Mutating a nanobody against a cytoplasmic protein from Bacillota

Target, a cytoplasmic protein from Bacillota (possibly one domain of it): MKIRDLLPIGSIVRLKDGEKRLMINGIMQSDASGDGKEYNYLGILYPEGHIGDQFQYLFNHEDIKEIVFRGYEDIERTEFLDKLTKLYEQ

Starting nanobody, numbered sequentially along the chain: QVQLVESGGGLVQAGGSLRLSCAASGITFSSSTMGWYRQAPGKERELVAGISSDGSYTYYADSVKGRFTISRDNAKNTVYLQMNSLKPEDTAVYYCAALDLSSGGRYYWGQGTQVTVSS

Computed backbone of the complex, before any changes:
């Protein structure tokens, strides 16, 4: 997974294993369980939003079956992804 | 004292090409992320292409991917947008924008240049 292919936060997706829409509100997140496994995305329920920690979902780009809405793009995000690329892909 | 001056706009037939230029002064260009936005009448301004300060990362909107190329020349303090295979839906005012990291991430905008694509 290349950083340039990450969806913006605010994107709304459906996963291969479900019908419920999720909104992406975090990227490159680790599970707090202590195994250090890193996921491309943290999602919350759409349209409910953040309704509790138990309703937050870690997933990867390959888990997405449908991009319902692609989030906002600007040069602030261009700068952020440049920094993230240098951190992860060098 | 900061100036972003766009040039290269005009009237062109569908399928044609234009090259936009944006000359920057009064900013630290080598530490600035640059972009081209466009705004058609009745629509919100949208990011068309972005380029990181060293040119190593570029972004393109899906609607222009494969047709437009952003580039920069840090020696000339200039960013470019090569627009190929132009379509009537590309008709808009094109704005150069800068995010100058050395000034705490301040945004600067040019005055815009009109691009009109006739069918």
């Amino acid at each position: 997974m290349k950083i340039r292919d990450l969806l913006p936060i605010g994107s709304i997706v459906r996963l291969k294993d479900g019908e419920k829409r999720l909104m992406i509100n975090g990227i490159m997140q680790s599970d707090a369980s202590g195994d250090g496994k890193e996921y491309n995305y943290l999602g919350i329920l759409y349209p409910e939003g953040h309704i509790g920690d138990q309703f937050q979902y870690l997933f990867n780009h390959e888990d997405i079956k449908e991009i319902v809405f692609r989030g906002y793009e600007d040069i602030e995000r261009t700068e952020f992804l440049d920094k993230l690329t240098k951190l992860y892909e060098q | 004292q900061v100036q972003l001056v766009e040039s290269g706009g005009g009237l062109v037939q569908a399928g044609g090409s234009l090259r936009l230029s944006c000359a920057a002064s009064g900013i630290t260009f080598s530490s600035s992320t640059m972009g081209w936005y466009r705004q058609a009448p009745g629509k919100e301004r949208e990011l068309v292409a972005g380029i990181s300060s060293d040119g190593s990362y570029t972004y393109y909107a899906d609607s222009v991917k494969g047709r437009f190329t952003i580039s920069r020349d840090n020696a000339k303090n200039t960013v470019y947008l090569q627009m190929n295979s132009l379509k009537p839906e590309d008709t808009a005012v094109y704005y150069c924008a800068a995010l100058d990291l050395s000034s705490g991430g301040r945004y600067y905008w040019g005055q815009g240049t009109q691009v009109t694509v006739s069918s």

Every structure and outcome here is computed, so each verdict comes from a prediction and none from an assay.

Step 1. The mutation T33L replaces the binder's CDR1 Thr33, which rests against the target's helical Ile75, Thr78 and Glu79 and hydrogen-bonds to Glu79. The variant is predicted to bind far less tightly than the starting sequence, which remains the working design. The model cannot place it reliably on the target. Leucine is bulkier and has no hydroxyl, so it probably crowds the helix while giving up a polar contact.

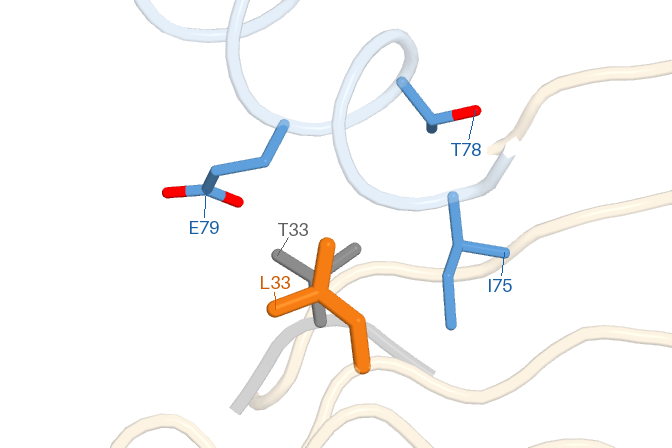
T33L beside target Ile75, Thr78 and Glu79, with the old side chain in gray, the new one in orange and target residues in blue. Throughout, dashed lines are the polar contacts of just the one model drawn; the text goes by what most predictions agree on, which may be fewer bonds.

Step 2. Y107R changes CDR3 Tyr107, which lies against target Ile75 and hydrogen-bonds to the backbone of Glu76. Applied to this binder, it yields a much looser predicted complex and is discarded. No dependable binding arrangement emerges. Arginine might seem suited to an acidic surface, but it probably cannot replace an aromatic ring as a cover for Ile75.

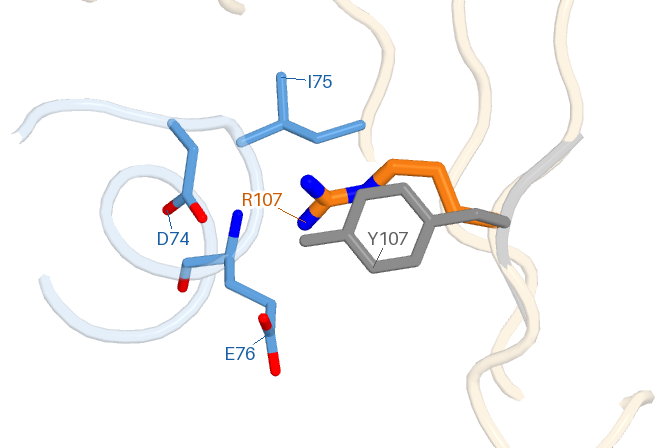
Y107R, overlaid on the earlier design's pose, with target Asp74, Ile75 and Glu76.

Step 3. Y59S shrinks CDR2 Tyr59, which touches Glu73 in a target loop. The mutation is expected to leave complex formation essentially unaffected, so tyrosine stays. Serine hydrogen-bonds to target Thr78 instead, and this new contact may offset the loss of the ring.

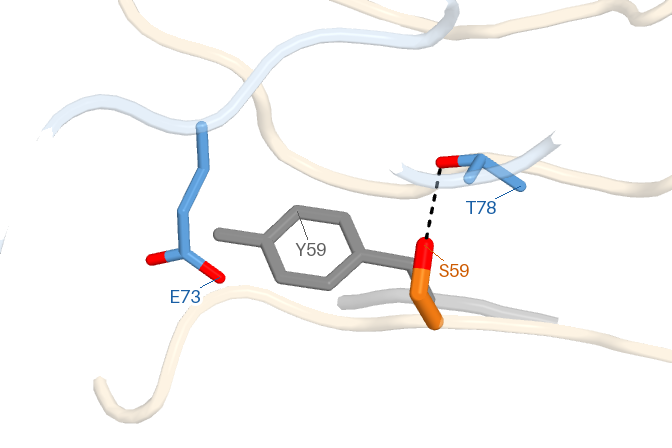
Y59S with target Glu73 and Thr78.

Step 4. G35T adds a side chain at CDR1 Gly35, which only grazes target Ile75. According to the structural model, binding decreases sharply, and glycine is retained. The variant has no well-defined position on the target. Glycine may contribute by leaving room for Ile75, room that a branched threonine would take up.

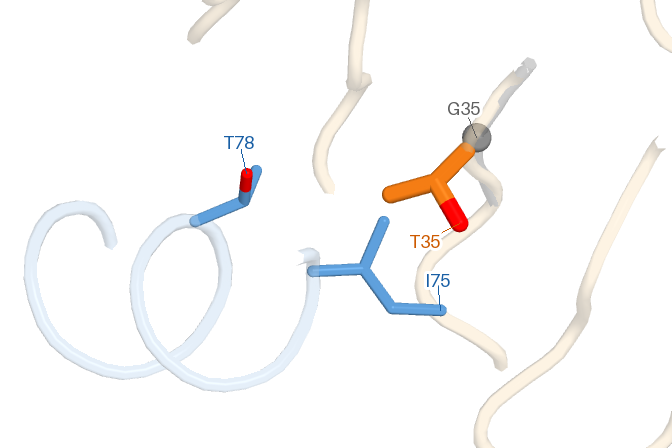
G35T, overlaid on the earlier design's pose, with target Ile75 and Thr78.

Step 5. Y57F removes the hydroxyl from CDR2 Tyr57, whose side chain sits against target Arg4, Thr78, Leu81 and Asp82. The variant is a keeper: it is predicted to bind better and becomes the working design. Phe57 holds the same contacts and also reaches Thr85, while binder Tyr59 gains a hydrogen bond to target Arg70 and a contact with Leu81. A plain ring may settle more easily here, since a hydroxyl is costly to bury without a good partner.

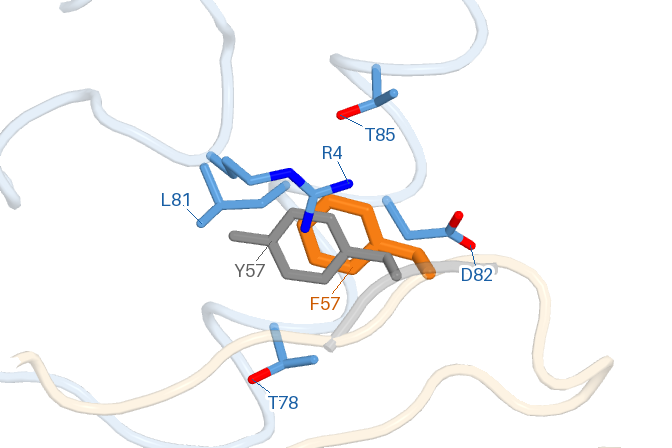
Y57F with target Arg4, Thr78, Leu81, Asp82 and Thr85.

Step 6. M34N alters CDR1 Met34, which has only a glancing contact with target Ile75. The variant is predicted to bind about as tightly as the working design and is not adopted. Asparagine is equally marginal to the interface. This side chain usually points into a nanobody's core, so an unchanged interface says little about whether the fold would stay stable.

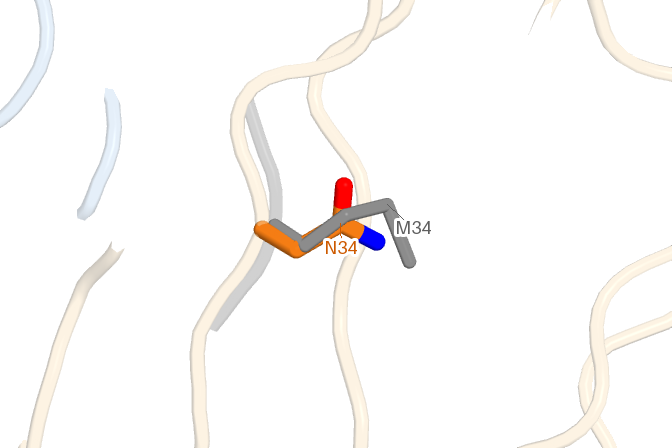
M34N, with no target residue near enough to draw.

Step 7. T58K puts a positive charge at CDR2 Thr58, whose backbone hydrogen-bonds to target Arg4. The result is a binder computed to be equivalent to the working design, so threonine stays. Lys58 makes the same bond. A contact made through the main chain can survive a very different side chain, which probably explains the tolerance.

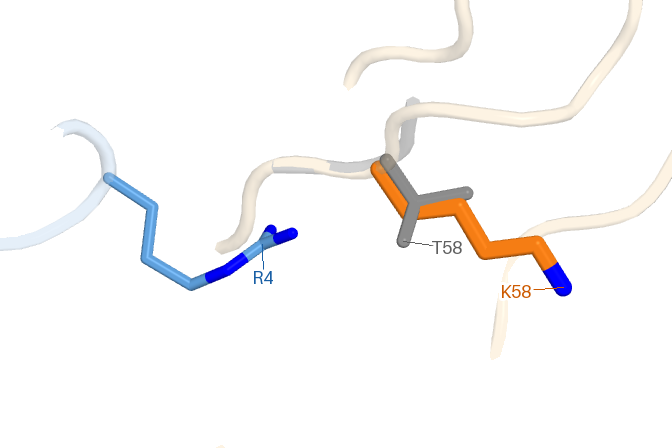
T58K with target Arg4.

Step 8. S103V changes CDR3 Ser103, which has no persistent contact with the target. In the prediction, complex formation is essentially unaffected, and the mutation is set aside. Valine also finds no lasting partner, so its added hydrophobic surface apparently has nothing to cover.

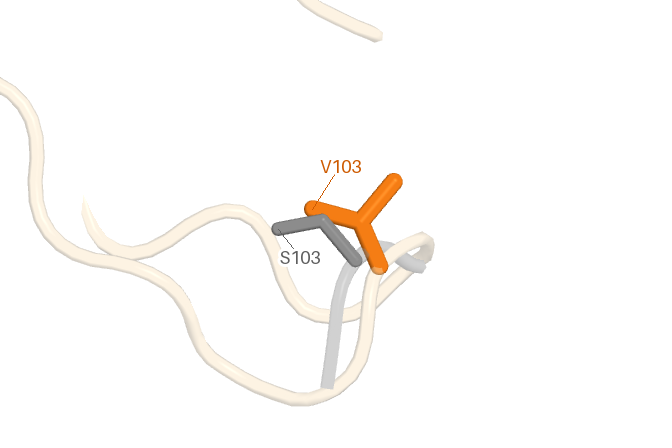
S103V, with no target residue near enough to draw.

Step 9. G35I places a large hydrophobic side chain at binder Gly35, at the edge of contact with target Ile75. According to the structural model, it greatly decreases binding, and the working design stands. Again no reliable complex forms. Polar threonine and nonpolar isoleucine fare alike, which suggests a problem of space, although both are branched and unbranched residues remain untested.

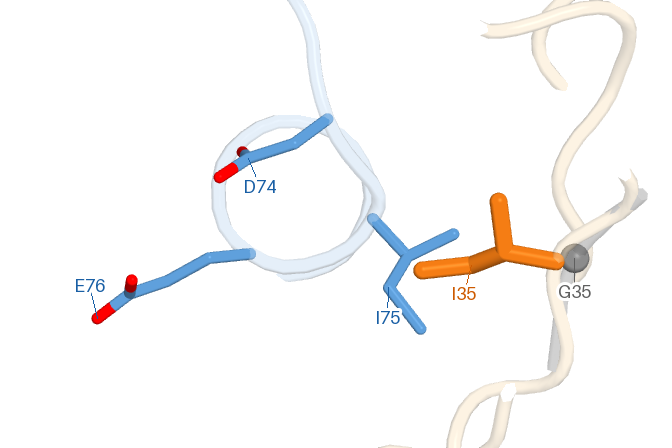
G35I, overlaid on the earlier design's pose, with target Asp74, Ile75 and Glu76.

Step 10. L99M exchanges CDR3 Leu99, which leans on target Ile75 and Glu76, for a more flexible side chain of similar size. The prediction shows no gain and no loss, so leucine is kept. Methionine touches both residues, though binder Leu101 loses its contact with target Glu79. Either hydrophobic side chain seems able to fill the space.

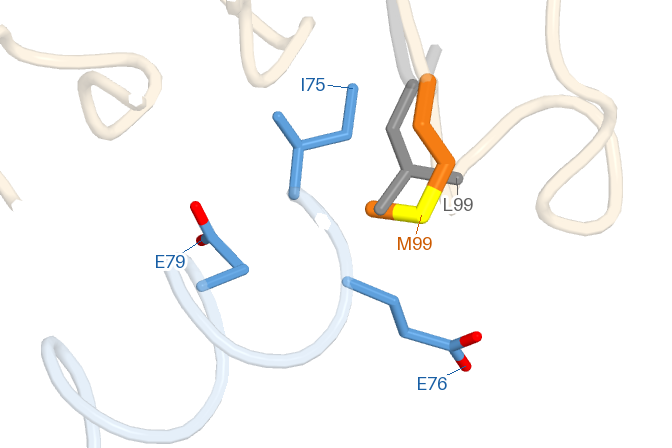
L99M with target Ile75, Glu76 and Glu79.

Step 11. L99A trims the same binder leucine, the one against target Ile75 and Glu76, to a methyl group. The variant is predicted to bind less tightly than the working design and is dropped. Alanine touches Ile75 but no longer reaches Glu76, and binder Tyr59 loses contact with target Leu81. New hydrogen bonds, from binder Ser53 to target Glu79 and binder Ser56 to target Asp82, do not compensate. Position 99 appears to need the reach of leucine or methionine.

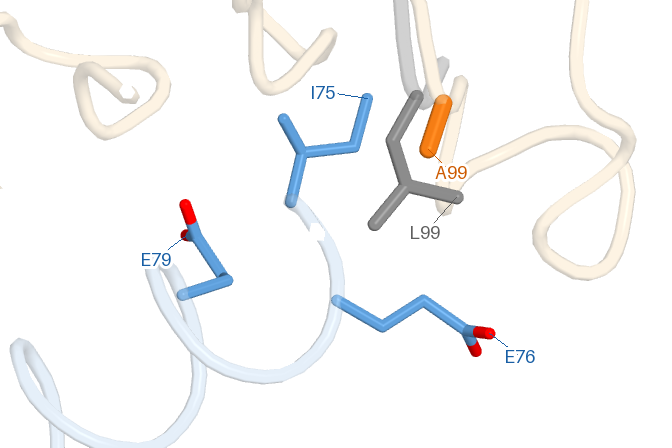
L99A with target Ile75, Glu76 and Glu79.

Step 12. T33S removes a methyl group from binder Thr33, which in the working design touches target Thr78 and Glu79 and hydrogen-bonds to Glu79. This yields a tighter predicted binder, and the new working design carries both Y57F and T33S. Ser33 now lies against Ile75 and hydrogen-bonds to its backbone. Binder Leu47 gains contact with Ile75, binder Ser52 bonds to Asp82, and the backbone of binder Ser53 bonds to Glu79. In exchange, Phe57 leaves target Thr85, and Tyr59 loses hydrogen bonds to target Arg70 and Glu73. The smaller side chain probably lets the helix seat more snugly against the binder.

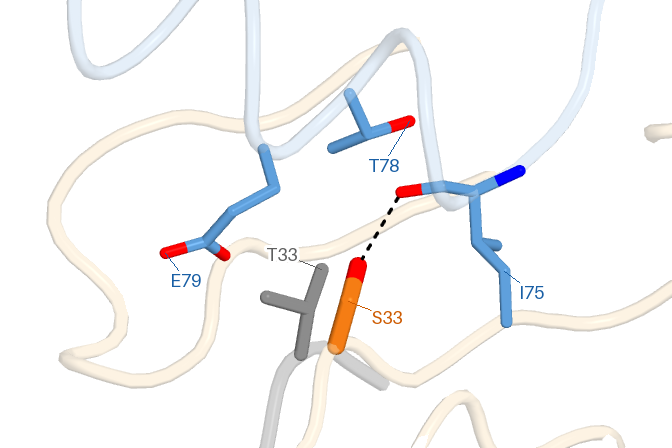
T33S with target Ile75, Thr78 and Glu79.

Step 13. I51N makes CDR2 Ile51 polar, at a position that just brushes target Thr78. It is expected to leave complex formation about the same and is not carried forward. Asparagine is just as peripheral, and a hydrogen bond gained between binder Tyr107 and the backbone of target Glu76 brings no evident benefit.

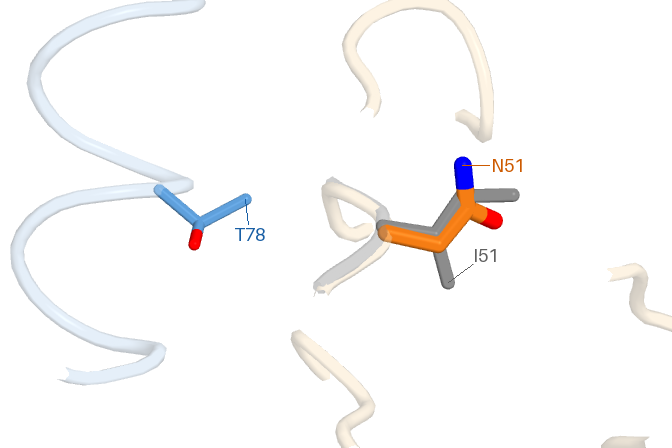
I51N with target Thr78.

Step 14. F57Y restores the hydroxyl to binder Phe57, which lies against target Arg4, Thr78, Leu81 and Asp82. According to the structural model, binding decreases, so phenylalanine stays. Tyrosine touches the same residues, but the backbone of binder Thr58 loses its hydrogen bond to Arg4. The preference for phenylalanine thus holds with either threonine or serine at position 33, supporting the idea that the hydroxyl fits poorly.

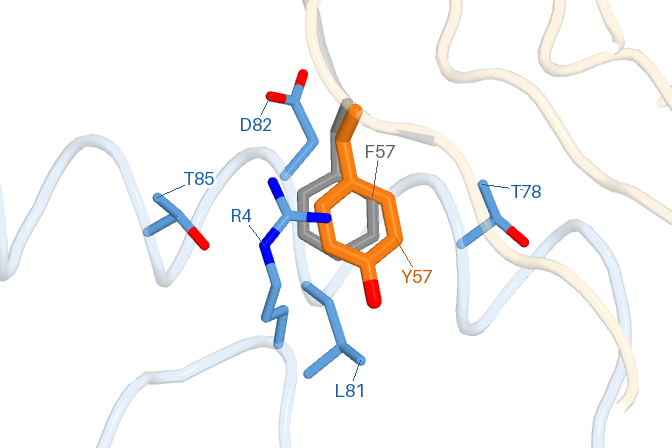
F57Y with target Arg4, Thr78, Leu81, Asp82 and Thr85.

Step 15. G105L adds bulk at CDR3 Gly105, which makes no consistent contact with the target. The variant is predicted to bind worse and is dropped. Leucine makes no regular contact either, so the contacts do not explain the loss. Glycine may permit a loop shape that leucine disfavors.

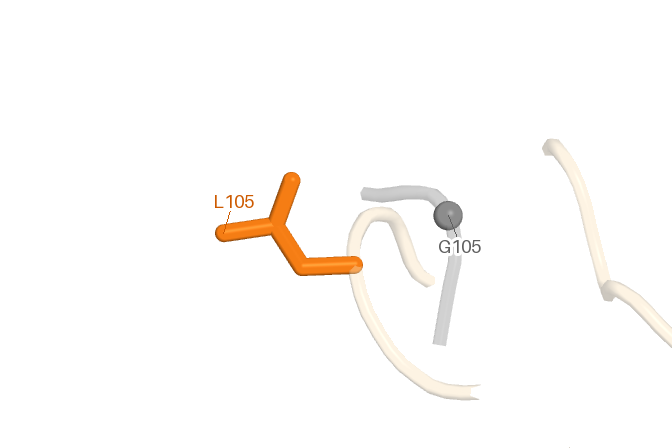
G105L, with no target residue near enough to draw.

Step 16. S52K lengthens CDR2 Ser52, which touches and hydrogen-bonds to target Asp82. The variant is predicted to bind far less tightly than the working design and is rejected. Lysine forms a salt bridge with Asp82 but also brings its charge near target Lys86. Binder Ser33 and Leu47 both lose hold of Ile75, with Ser33 shifting to Glu79, while binder Tyr59 regains its bond to target Arg70. The long side chain probably displaces the helix, and charge repulsion may add to the cost.

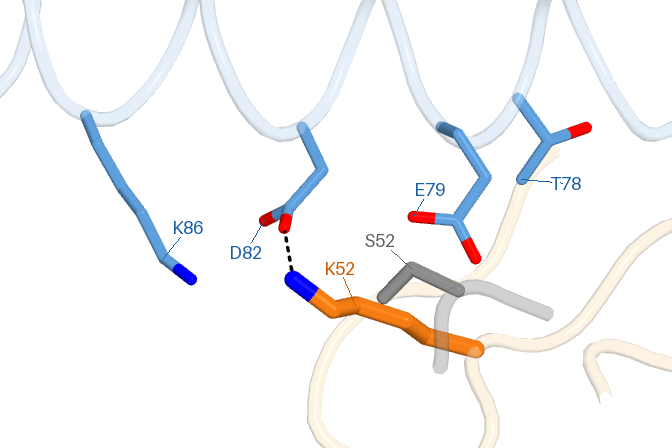
S52K with target Thr78, Glu79, Asp82 and Lys86.

Step 17. G50I introduces a branched side chain at CDR2 Gly50, which lightly skims target Ile75 and Thr78. It yields a much looser binder in the prediction, and glycine is retained. The model finds no convincing way to dock the variant. As at position 35, the glycine probably leaves space that the helix needs.

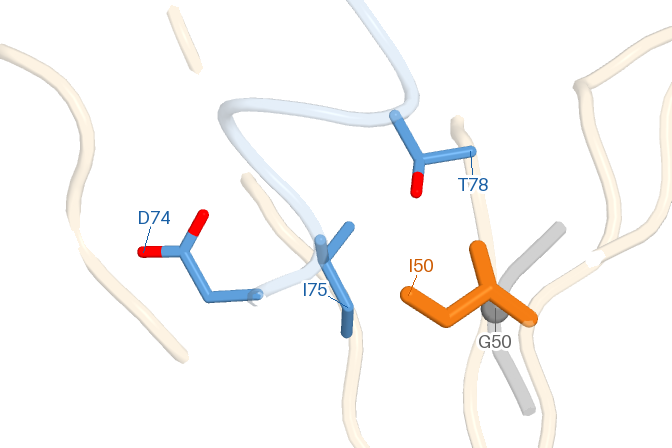
G50I, with target Asp74, Ile75 and Thr78.

Step 18. S33D puts a negative charge at binder Ser33, which touches target Ile75 and hydrogen-bonds to its backbone. The mutation is expected to strongly disfavor complex formation and is discarded. The variant's placement is too uncertain to assign contacts. Aspartate normally cannot donate a hydrogen bond as serine does, and it would sit near target Glu79. Together with the leucine result, this points to a need for a small, neutral hydroxyl side chain.

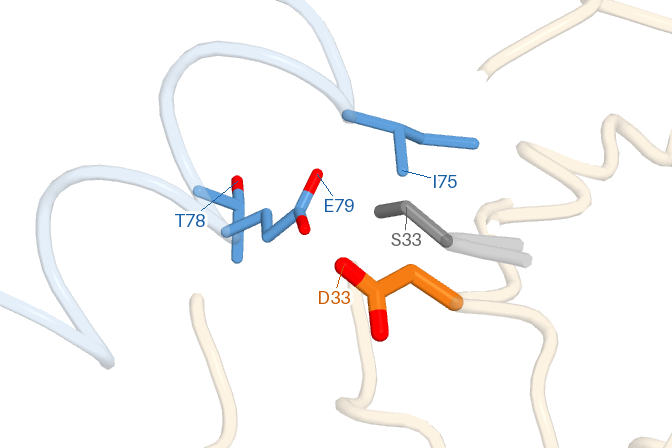
S33D with target Ile75, Thr78 and Glu79.

Step 19. S52Y places an aromatic ring at binder Ser52, the hydrogen-bond partner of target Asp82. According to the structural model, binding decreases steeply, so serine stays. No trustworthy complex is obtained. Since neutral tyrosine and charged lysine both do badly, excess size is the simplest shared explanation.

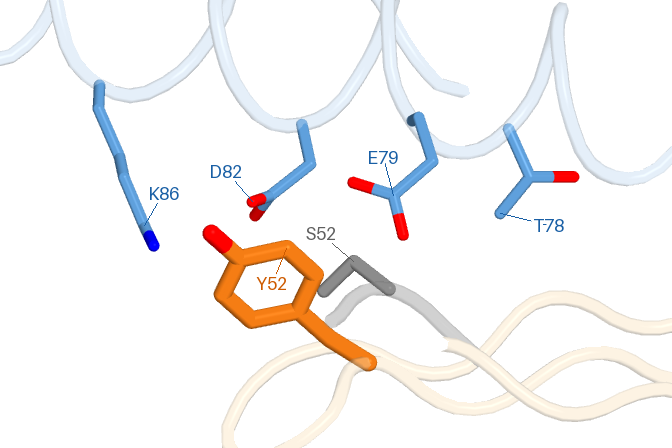
S52Y with target Thr78, Glu79, Asp82 and Lys86.

The best design overall is the one from step 12, carrying T33S and Y57F. It is predicted to bind far better than the starting nanobody, although its modelled interface is only moderately certain.

Final design: QVQLVESGGGLVQAGGSLRLSCAASGITFSSSSMGWYRQAPGKERELVAGISSDGSFTYYADSVKGRFTISRDNAKNTVYLQMNSLKPEDTAVYYCAALDLSSGGRYYWGQGTQVTVSS

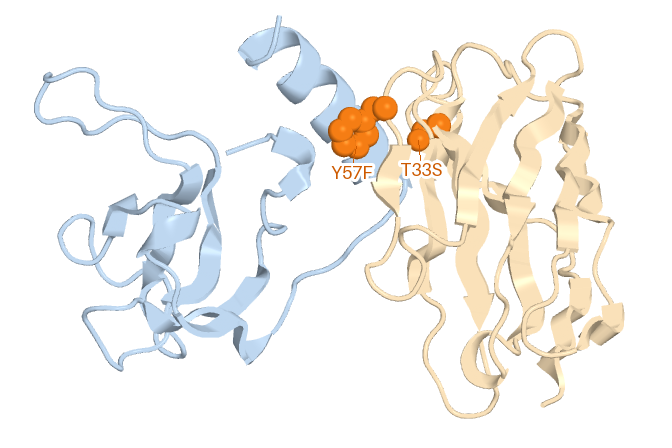
The whole final complex, with the target in pale blue, the binder in pale orange and the side chains that differ from the start as orange spheres.

The predictions favor a binder that fits closely around the target's helical stretch from Ile75 to Lys86. Target Ile75 is the hub, surrounded by binder Ser33, Tyr37, Leu47, Leu99 and Tyr107, with Ser33 and Tyr37 bonding to its backbone. Here the preferred side chains are serine at 33, a long hydrophobic residue such as leucine or methionine at 99, and tyrosine over arginine at 107. Glycines at 35 and 50 appear to supply the clearance.

Further along, the patch formed by target Arg4, Thr78, Leu81 and Asp82 favors phenylalanine over tyrosine at binder position 57, and Asp82 is best met by a small serine at 52. Binder Ser53 and Ser56 add hydrogen bonds to target Glu79, Asp82 and Lys86, and binder Asp54 forms a salt bridge with Lys86, though these positions are untested. Binder positions 34, 51, 58, 59 and 103 each tolerate the substitution tried, without gain.

The predictions argue against bulk at binder positions 33, 35, 50, 52 and 105, a negative charge at 33, and trimming 99 to alanine. Although this face of the target is acidic, none of the added positive charges helps. What the predictions reward is a closer fit, reached here by removing a methyl group and a hydroxyl.